# Fitting a nanobody to an Arcobacter thioredoxin domain-containing protein

A methionine projects from a helix of the target, a thioredoxin domain-containing protein from Arcobacter, and the starting nanobody gathers both loop and framework side chains around it.

Target sequence: MKAISNLEQIKEIIASREALIIYFSSKSCSVCKVLKPKIEKEVSSYFDKISFFEIKIEESLEISSYFTVFQAPTILFYLDGKEFLKEGKNISISAFINAIKRPYEMFYGE

Starting binder: QVQLVESGGGLVQAGGSLRLSCAASGSISSIYMSGWYRQAPGKQRELVAAIFASGRTRYADSVKGRFTLSRDNAKNTVYLQMNSLKPEDTAVYYCNVPSRSSYWGQGTQVTVSS

Modelled complex:
Amino acid sequence: MKAISNLEQIKEIIASREALIIYFSSKSCSVCKVLKPKIEKEVSSYFDKISFFEIKIEESLEISSYFTVFQAPTILFYLDGKEFLKEGKNISISAFINAIKRPYEMFYGE
Amino acid sequence: QVQLVESGGGLVQAGGSLRLSCAASGSISSIYMSGWYRQAPGKQRELVAAIFASGRTRYADSVKGRFTLSRDNAKNTVYLQMNSLKPEDTAVYYCNVPSRSSYWGQGTQVTVSS
Repeated sequence: MKAISNLEQIKEIIASREALIIYFSSKSCSVCKVLKPKIEKEVSSYFDKISFFEIKIEESLEISSYFTVFQAPTILFYLDGKEFLKEGKNISISAFINAIKRPYEMFYGE
Repeated sequence: QVQLVESGGGLVQAGGSLRLSCAASGSISSIYMSGWYRQAPGKQRELVAAIFASGRTRYADSVKGRFTLSRDNAKNTVYLQMNSLKPEDTAVYYCNVPSRSSYWGQGTQVTVSS
């Protein structure tokens, strides 16, 4: 995952309509450190066109406020310029993958 | 709660045309991304056509040039115009709006006789 702290850069990526995941974390979240590599590995095993970004809430309050995300971990999925999913707290990676399969396959043909 | 209603199916001779409609009801103000799938007897459900928020469309190779998907945002409805129909287009056609749980219509039968 790429660390990102520029809101305008994120907005440009969303405007491209391509698939992206935004992972919100914090320094004090030990679960976030364990979950991050699992999300990236498992999602990448099913999908090869998703860009991954990490936002540390305490380091990027402008971005966290824009997306209305104030808890870690939180994961967002964007596609076609729209927020498709927002999951937090008890994230199930398998449920997340299943929820994004159809819009991804519809959009990319895969 | 979203409800999708398909209509426009029926029996038609080969070479004929049908227009399918998929109308969203409930509190949904617009259909951004949606698609049509079809399932023939003994086959898996397959994507036929999709439309995206930009208005861009995608078609299965088997229907390119014959089918046209369009959207009327004011009516919260998508249309599948099917021209030059062939017996192999015979299937139940389903509308889908992808979301957290994915929404499907009840299906509409299209039967193309030779």

That methionine is target M106. With L79, F84, P103 and F107 it forms a hydrophobic patch, bordered by the charged D80, K82, E87 and R102. Numbering runs sequentially along each chain and follows no antibody scheme. All the complexes here are computed models, so every outcome is a prediction rather than a measurement.

## Trial 1: P98N

Consider P98N, which is predicted to worsen binding greatly. Binder P98, in CDR3, rests against target F84, P103 and M106. The asparagine variant cannot be placed reliably, so its contacts are unknown. Proline both restrains the backbone and offers a nonpolar ring, and losing either property could matter.

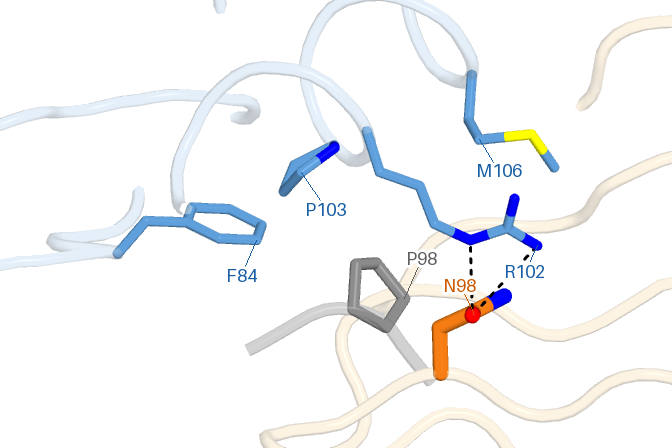
P98N is shown with the old side chain gray, the new one orange, and target F84, R102, P103 and M106 blue. Each close-up shows one of several predicted models, with close polar atoms joined by dashes; the text goes by what most predictions agree on, which may be fewer bonds.

## Trial 2: N96V

Relative to the starting design, N96V is predicted to bind better. The CDR3 asparagine only grazes target R102 and M106, whereas valine packs against M106. A nonpolar neighbour plausibly suits the methionine enough to outweigh the hydrogen bonds lost from binder R58 to the target M106 backbone and from binder S102 to target R102. This variant becomes the working design, the one that further changes build on.

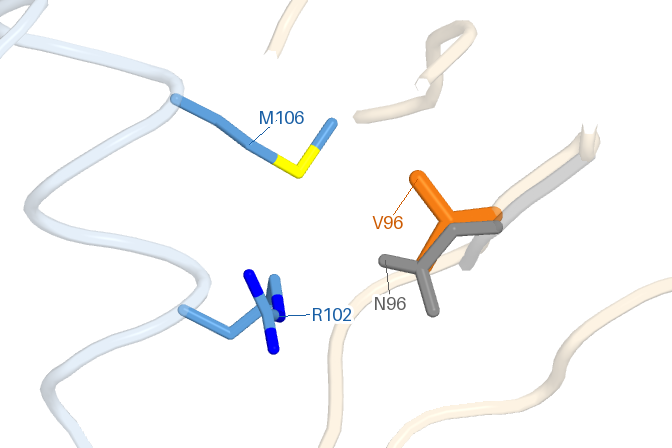
N96V is shown beside target R102 and M106.

## Trial 3: P98I

The modelled interaction between the target and the P98I variant suffers. Isoleucine touches the same target residues as proline: F84, R102, P103 and M106. Elsewhere, however, binder M33 loses target L79 and F107, and binder A53 loses its backbone hydrogen bond to target D80. Hydrophobicity alone seems insufficient, perhaps because proline's shape helps seat the binder.

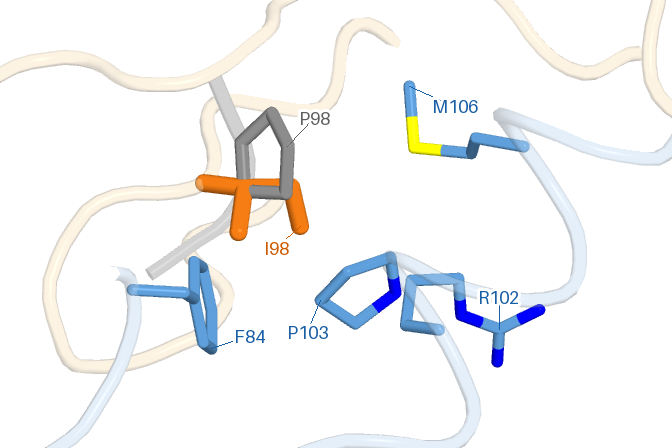
P98I is shown among target F84, R102, P103 and M106.

## Trial 4: R100L

Consider R100L, which is expected to weaken binding. Binder R100, in CDR3, lies against target L85 and forms a salt bridge with target E87. Leucine keeps no lasting contact with the target. It probably lacks both the reach and the positive charge that let arginine serve these two partners.

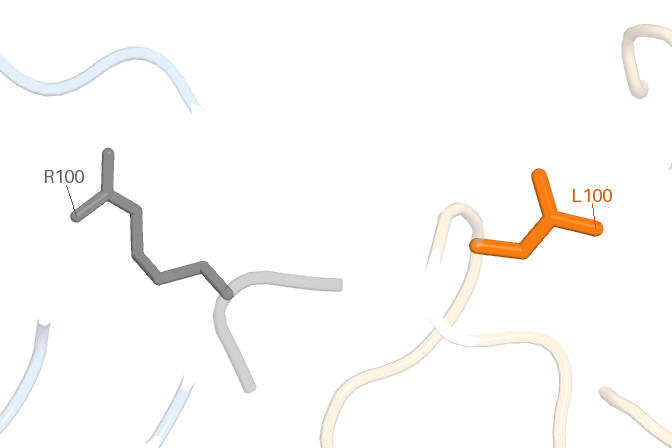
R100L is shown with the old binder laid onto the new pose and no target residue near enough to draw.

## Trial 5: R58F

Relative to the working design, R58F is predicted to bind worse. Binder R58, in CDR2, hydrogen-bonds to the target F107 backbone and leans on F107 and Y108. Phenylalanine cannot donate that bond and meets target G109 instead, while binder M33 loses much of its packing. This end of the helix appears to favor a hydrogen-bond donor.

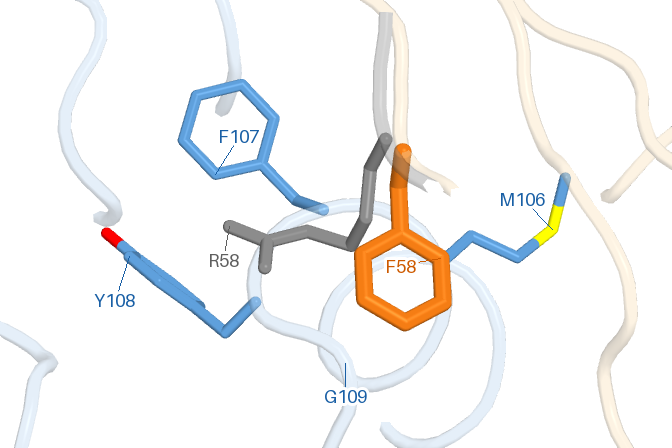
R58F is shown with target M106, F107, Y108 and G109.

## Trial 6: M33L

The computed interaction between the target and the M33L variant weakens. In CDR1, methionine reaches target L79, D80, F84, P103, M106 and F107, while leucine retains only P103 and M106. The two are similar in size and both nonpolar, so leucine's branched shape may be what fits poorly.

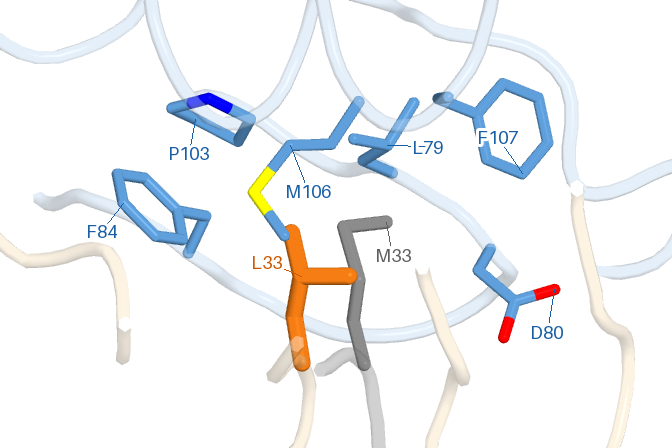
M33L is shown against target L79, D80, F84, P103, M106 and F107.

## Trial 7: Y32L

Consider Y32L, which improves predicted binding. The CDR1 tyrosine touches target K82, and leucine adds target F84, suggesting that a smaller aliphatic group fits closer to the hydrophobic patch. Nearby contacts also shift: binder S54 gains a hydrogen bond to target D80 as binder A53 loses one, and binder M33 releases target L79 and F107. Y32L joins N96V in the working design.

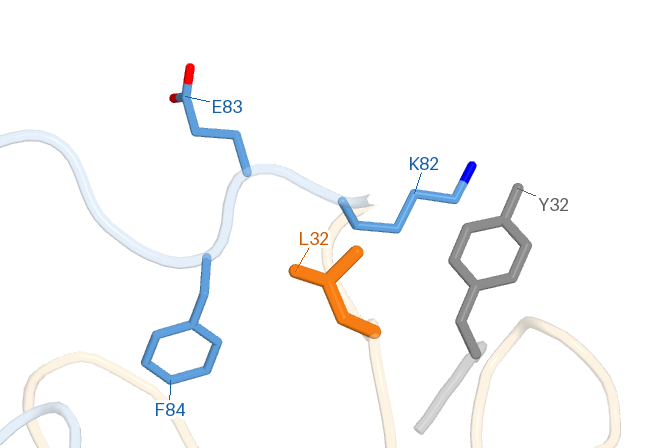
Y32L is shown beside target K82, E83 and F84.

## Trial 8: R100G

Relative to the working design, R100G is expected to bind worse. Glycine gives up target L85 and the E87 salt bridge, and merely brushes target A99. Binder P98 also loses target F84. The missing side chain is the likeliest cause, though a more flexible CDR3 could contribute.

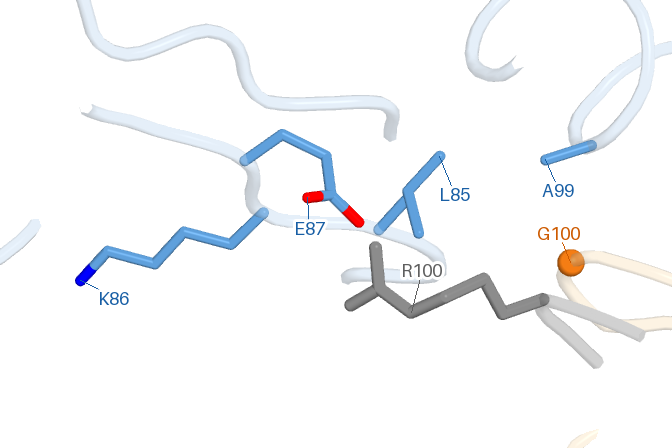
R100G is shown with target L85, K86, E87 and A99.

## Trial 9: R100Y

The predicted interaction between the target and the R100Y variant suffers. Tyrosine lies against target E87 and A99, but arginine's salt bridge and its contact with target L85 are gone. Touching a glutamate with a neutral ring is apparently no substitute for pairing with its charge.

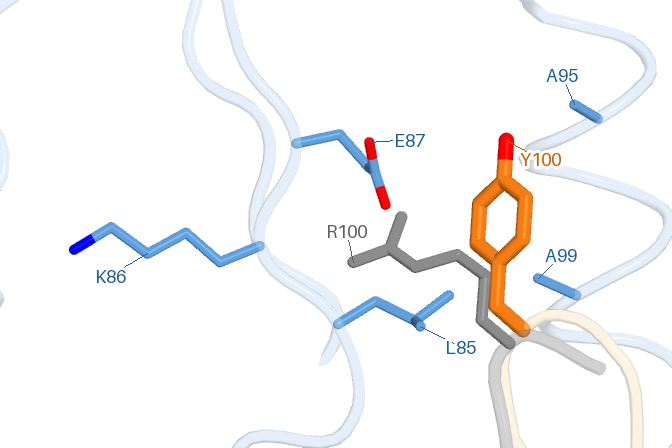
R100Y is shown near target L85, E87 and A99.

## Trial 10: A50Y

Consider A50Y, which sharply worsens predicted binding. Binder A50, in CDR2, sets its methyl group directly against target M106. The tyrosine variant yields no dependable model of the complex. A reasonable inference is that the large ring claims space the methionine needs.

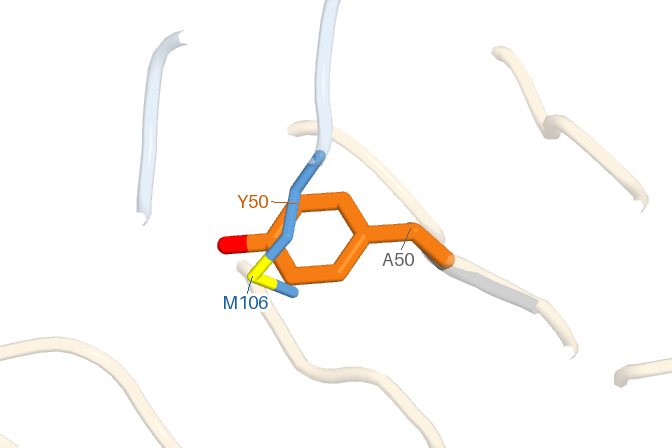
A50Y is shown beside target M106, with the variant laid onto the earlier design's pose.

## Trial 11: R56I+R100H

Relative to the working design, R56I+R100H is computed to bind worse. In CDR2, R56 rests on target F107, whereas isoleucine only skims target R17. Histidine at binder position 100 keeps target L85 but offers E87 a hydrogen bond in place of the salt bridge. Either change could be responsible.

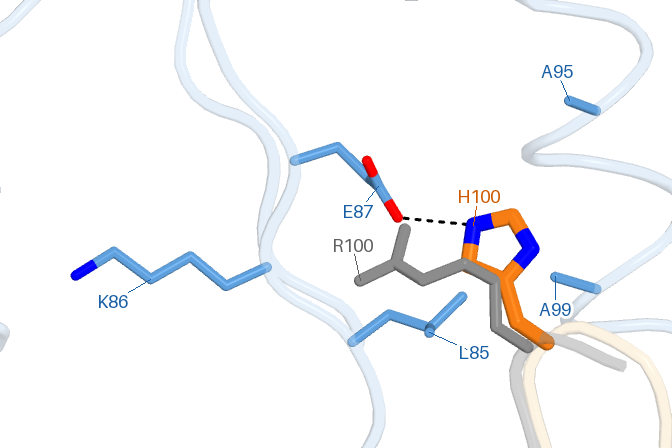
The R100H change is shown near target L85, E87 and A99.

## Trial 12: S99F

The modelled interaction between the target and the S99F variant deteriorates. Binder S99, in CDR3, makes only glancing contact with target F84 and A99. Phenylalanine finds no stable partner, and the adjacent binder P98 loses target F84. The added bulk may disturb the loop without offering anything in return.

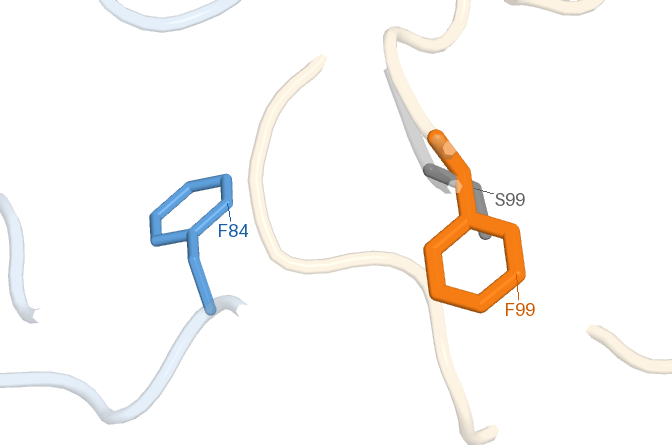
S99F is shown beside target F84.

## Trial 13: M33A+S101Q

Consider M33A+S101Q, which is predicted to improve binding. Alanine keeps target F84 but gives up methionine's contacts with P103 and M106. Binder F52 gains target L79 and F84, possibly using the vacated room. Position 101, in CDR3, has no persistent target contact before or after. Neither change is tested alone, so neither can take the credit, and both enter the working design.

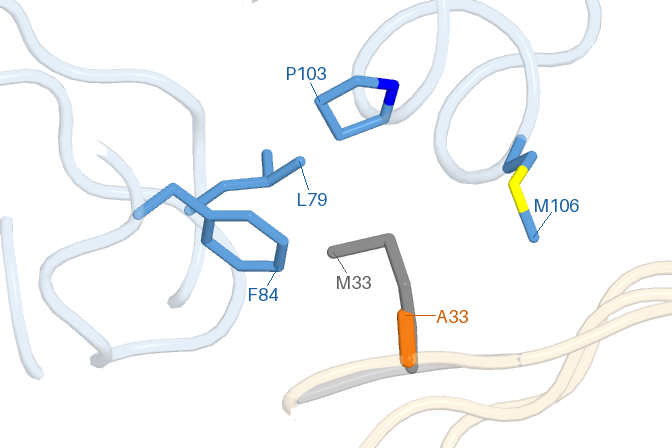
The M33A change is shown with target L79, F84, P103 and M106.

## Trial 14: S102N

Relative to the working design, S102N is expected to bind about the same. The CDR3 serine scarcely reaches target R102, while the longer asparagine settles against it. Extra contact with a flexible side chain at the rim may be worth little, and serine stays.

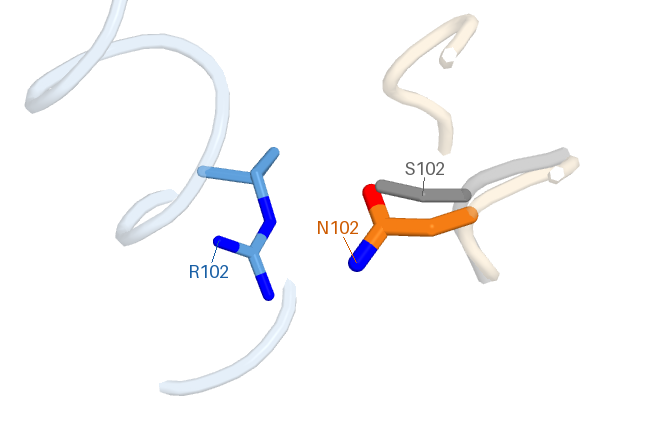
Binder S102N is shown beside target R102.

## Trial 15: L32I+S54F

The computed interaction between the target and the L32I+S54F variant suffers. Isoleucine keeps leucine's partners, target K82 and F84. In CDR2, phenylalanine touches target R17, D80 and K82, but the side-chain and backbone hydrogen bonds from binder S54 to D80 disappear. Covering a carboxylate while removing its partners is a plausible cost, although L32I may contribute.

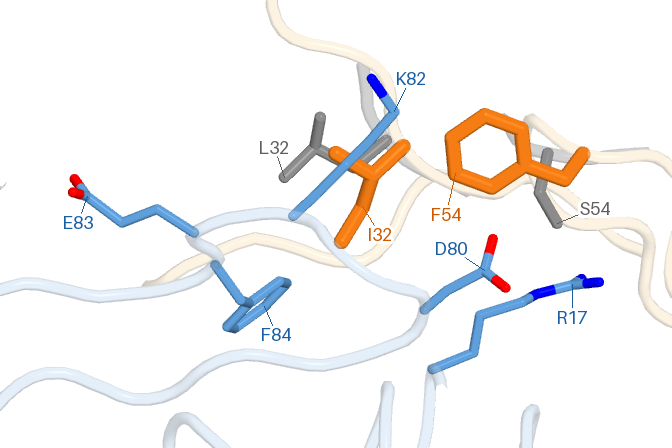
L32I+S54F is shown with target R17, D80, K82 and F84.

## Trial 16: A53V+S102D

Consider A53V+S102D, which leaves predicted binding about where it was. In CDR2, valine firms up alanine's faint contact with target K82. In CDR3, aspartate forms a salt bridge with target R102, which serine hardly touches. These gains do not explain the flat result; perhaps stripping water from the charges offsets them. Neither change is kept.

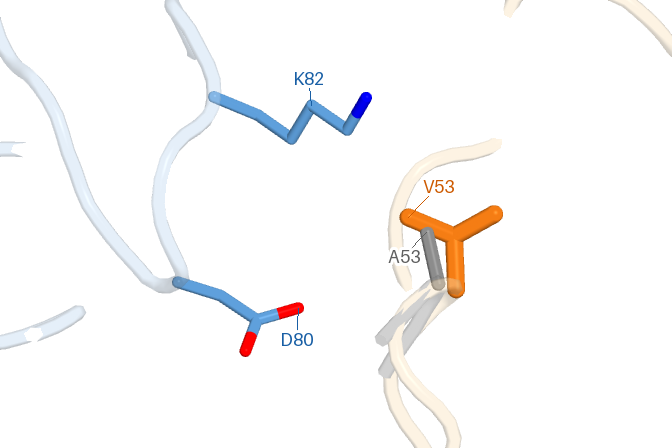
The A53V change is shown beside target D80 and K82.

## Trial 17: L32I+S54I

Relative to the working design, L32I+S54I is predicted to bind far worse. Binder I32 again keeps target K82 and F84, while I54 touches target R17 and D80 without serine's hydrogen bonds. Only position 54 differs from trial 15, so isoleucine appears less tolerated than phenylalanine in this background, perhaps because it branches so near the backbone.

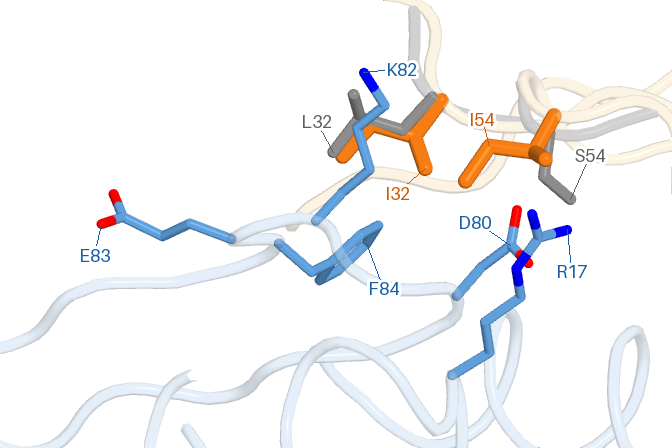
L32I+S54I is shown with target R17, D80, K82 and F84.

## Trial 18: S99T

The modelled interaction between the target and the S99T variant is essentially unaffected. Serine and threonine both just graze target A99, so the extra methyl group seems to find nothing useful to do. The working design keeps serine.

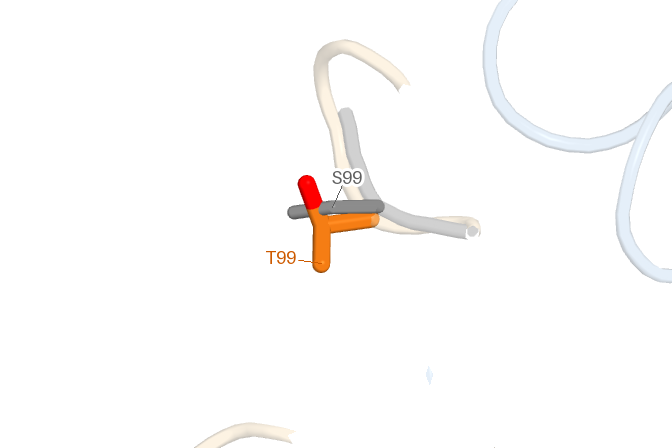
S99T is shown with no target residue close enough to draw.

## The final design

The best design overall is Y32L+M33A+N96V+S101Q. It is predicted to bind far better than the starting nanobody, and its interface is modelled with confidence.

Final binder: QVQLVESGGGLVQAGGSLRLSCAASGSISSILASGWYRQAPGKQRELVAAIFASGRTRYADSVKGRFTLSRDNAKNTVYLQMNSLKPEDTAVYYCVVPSRQSYWGQGTQVTVSS

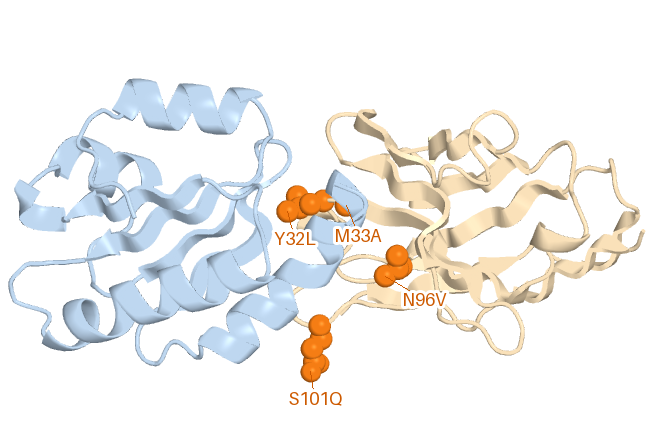
The whole final complex is shown with the target pale blue, the binder pale orange and the side chains that differ from the start as orange spheres.

## What this target wants from a binder

The predictions favor a close, largely nonpolar enclosure for target M106, built from binder Y37, L47, A50, F52, V96 and P98. Within it they prefer valine to asparagine at 96, a small residue at 50 and proline at 98. Binder L32, A33 and F52 cover target F84, although the support for alanine comes only in combination with S101Q. The roles of Y37, L47 and F52 rest on modelled contacts alone.

Around this core, the predictions favor specific polar partners: arginine at binder position 100 for target E87, arginine at 58 for the target F107 backbone, and probably serine at 54 for target D80. They argue against trading these for hydrophobic side chains, replacing P98, placing leucine at 33, or adding aromatic bulk at 50 or 99. The extra rim contacts tried at binder positions 53 and 102 bring no clear predicted gain.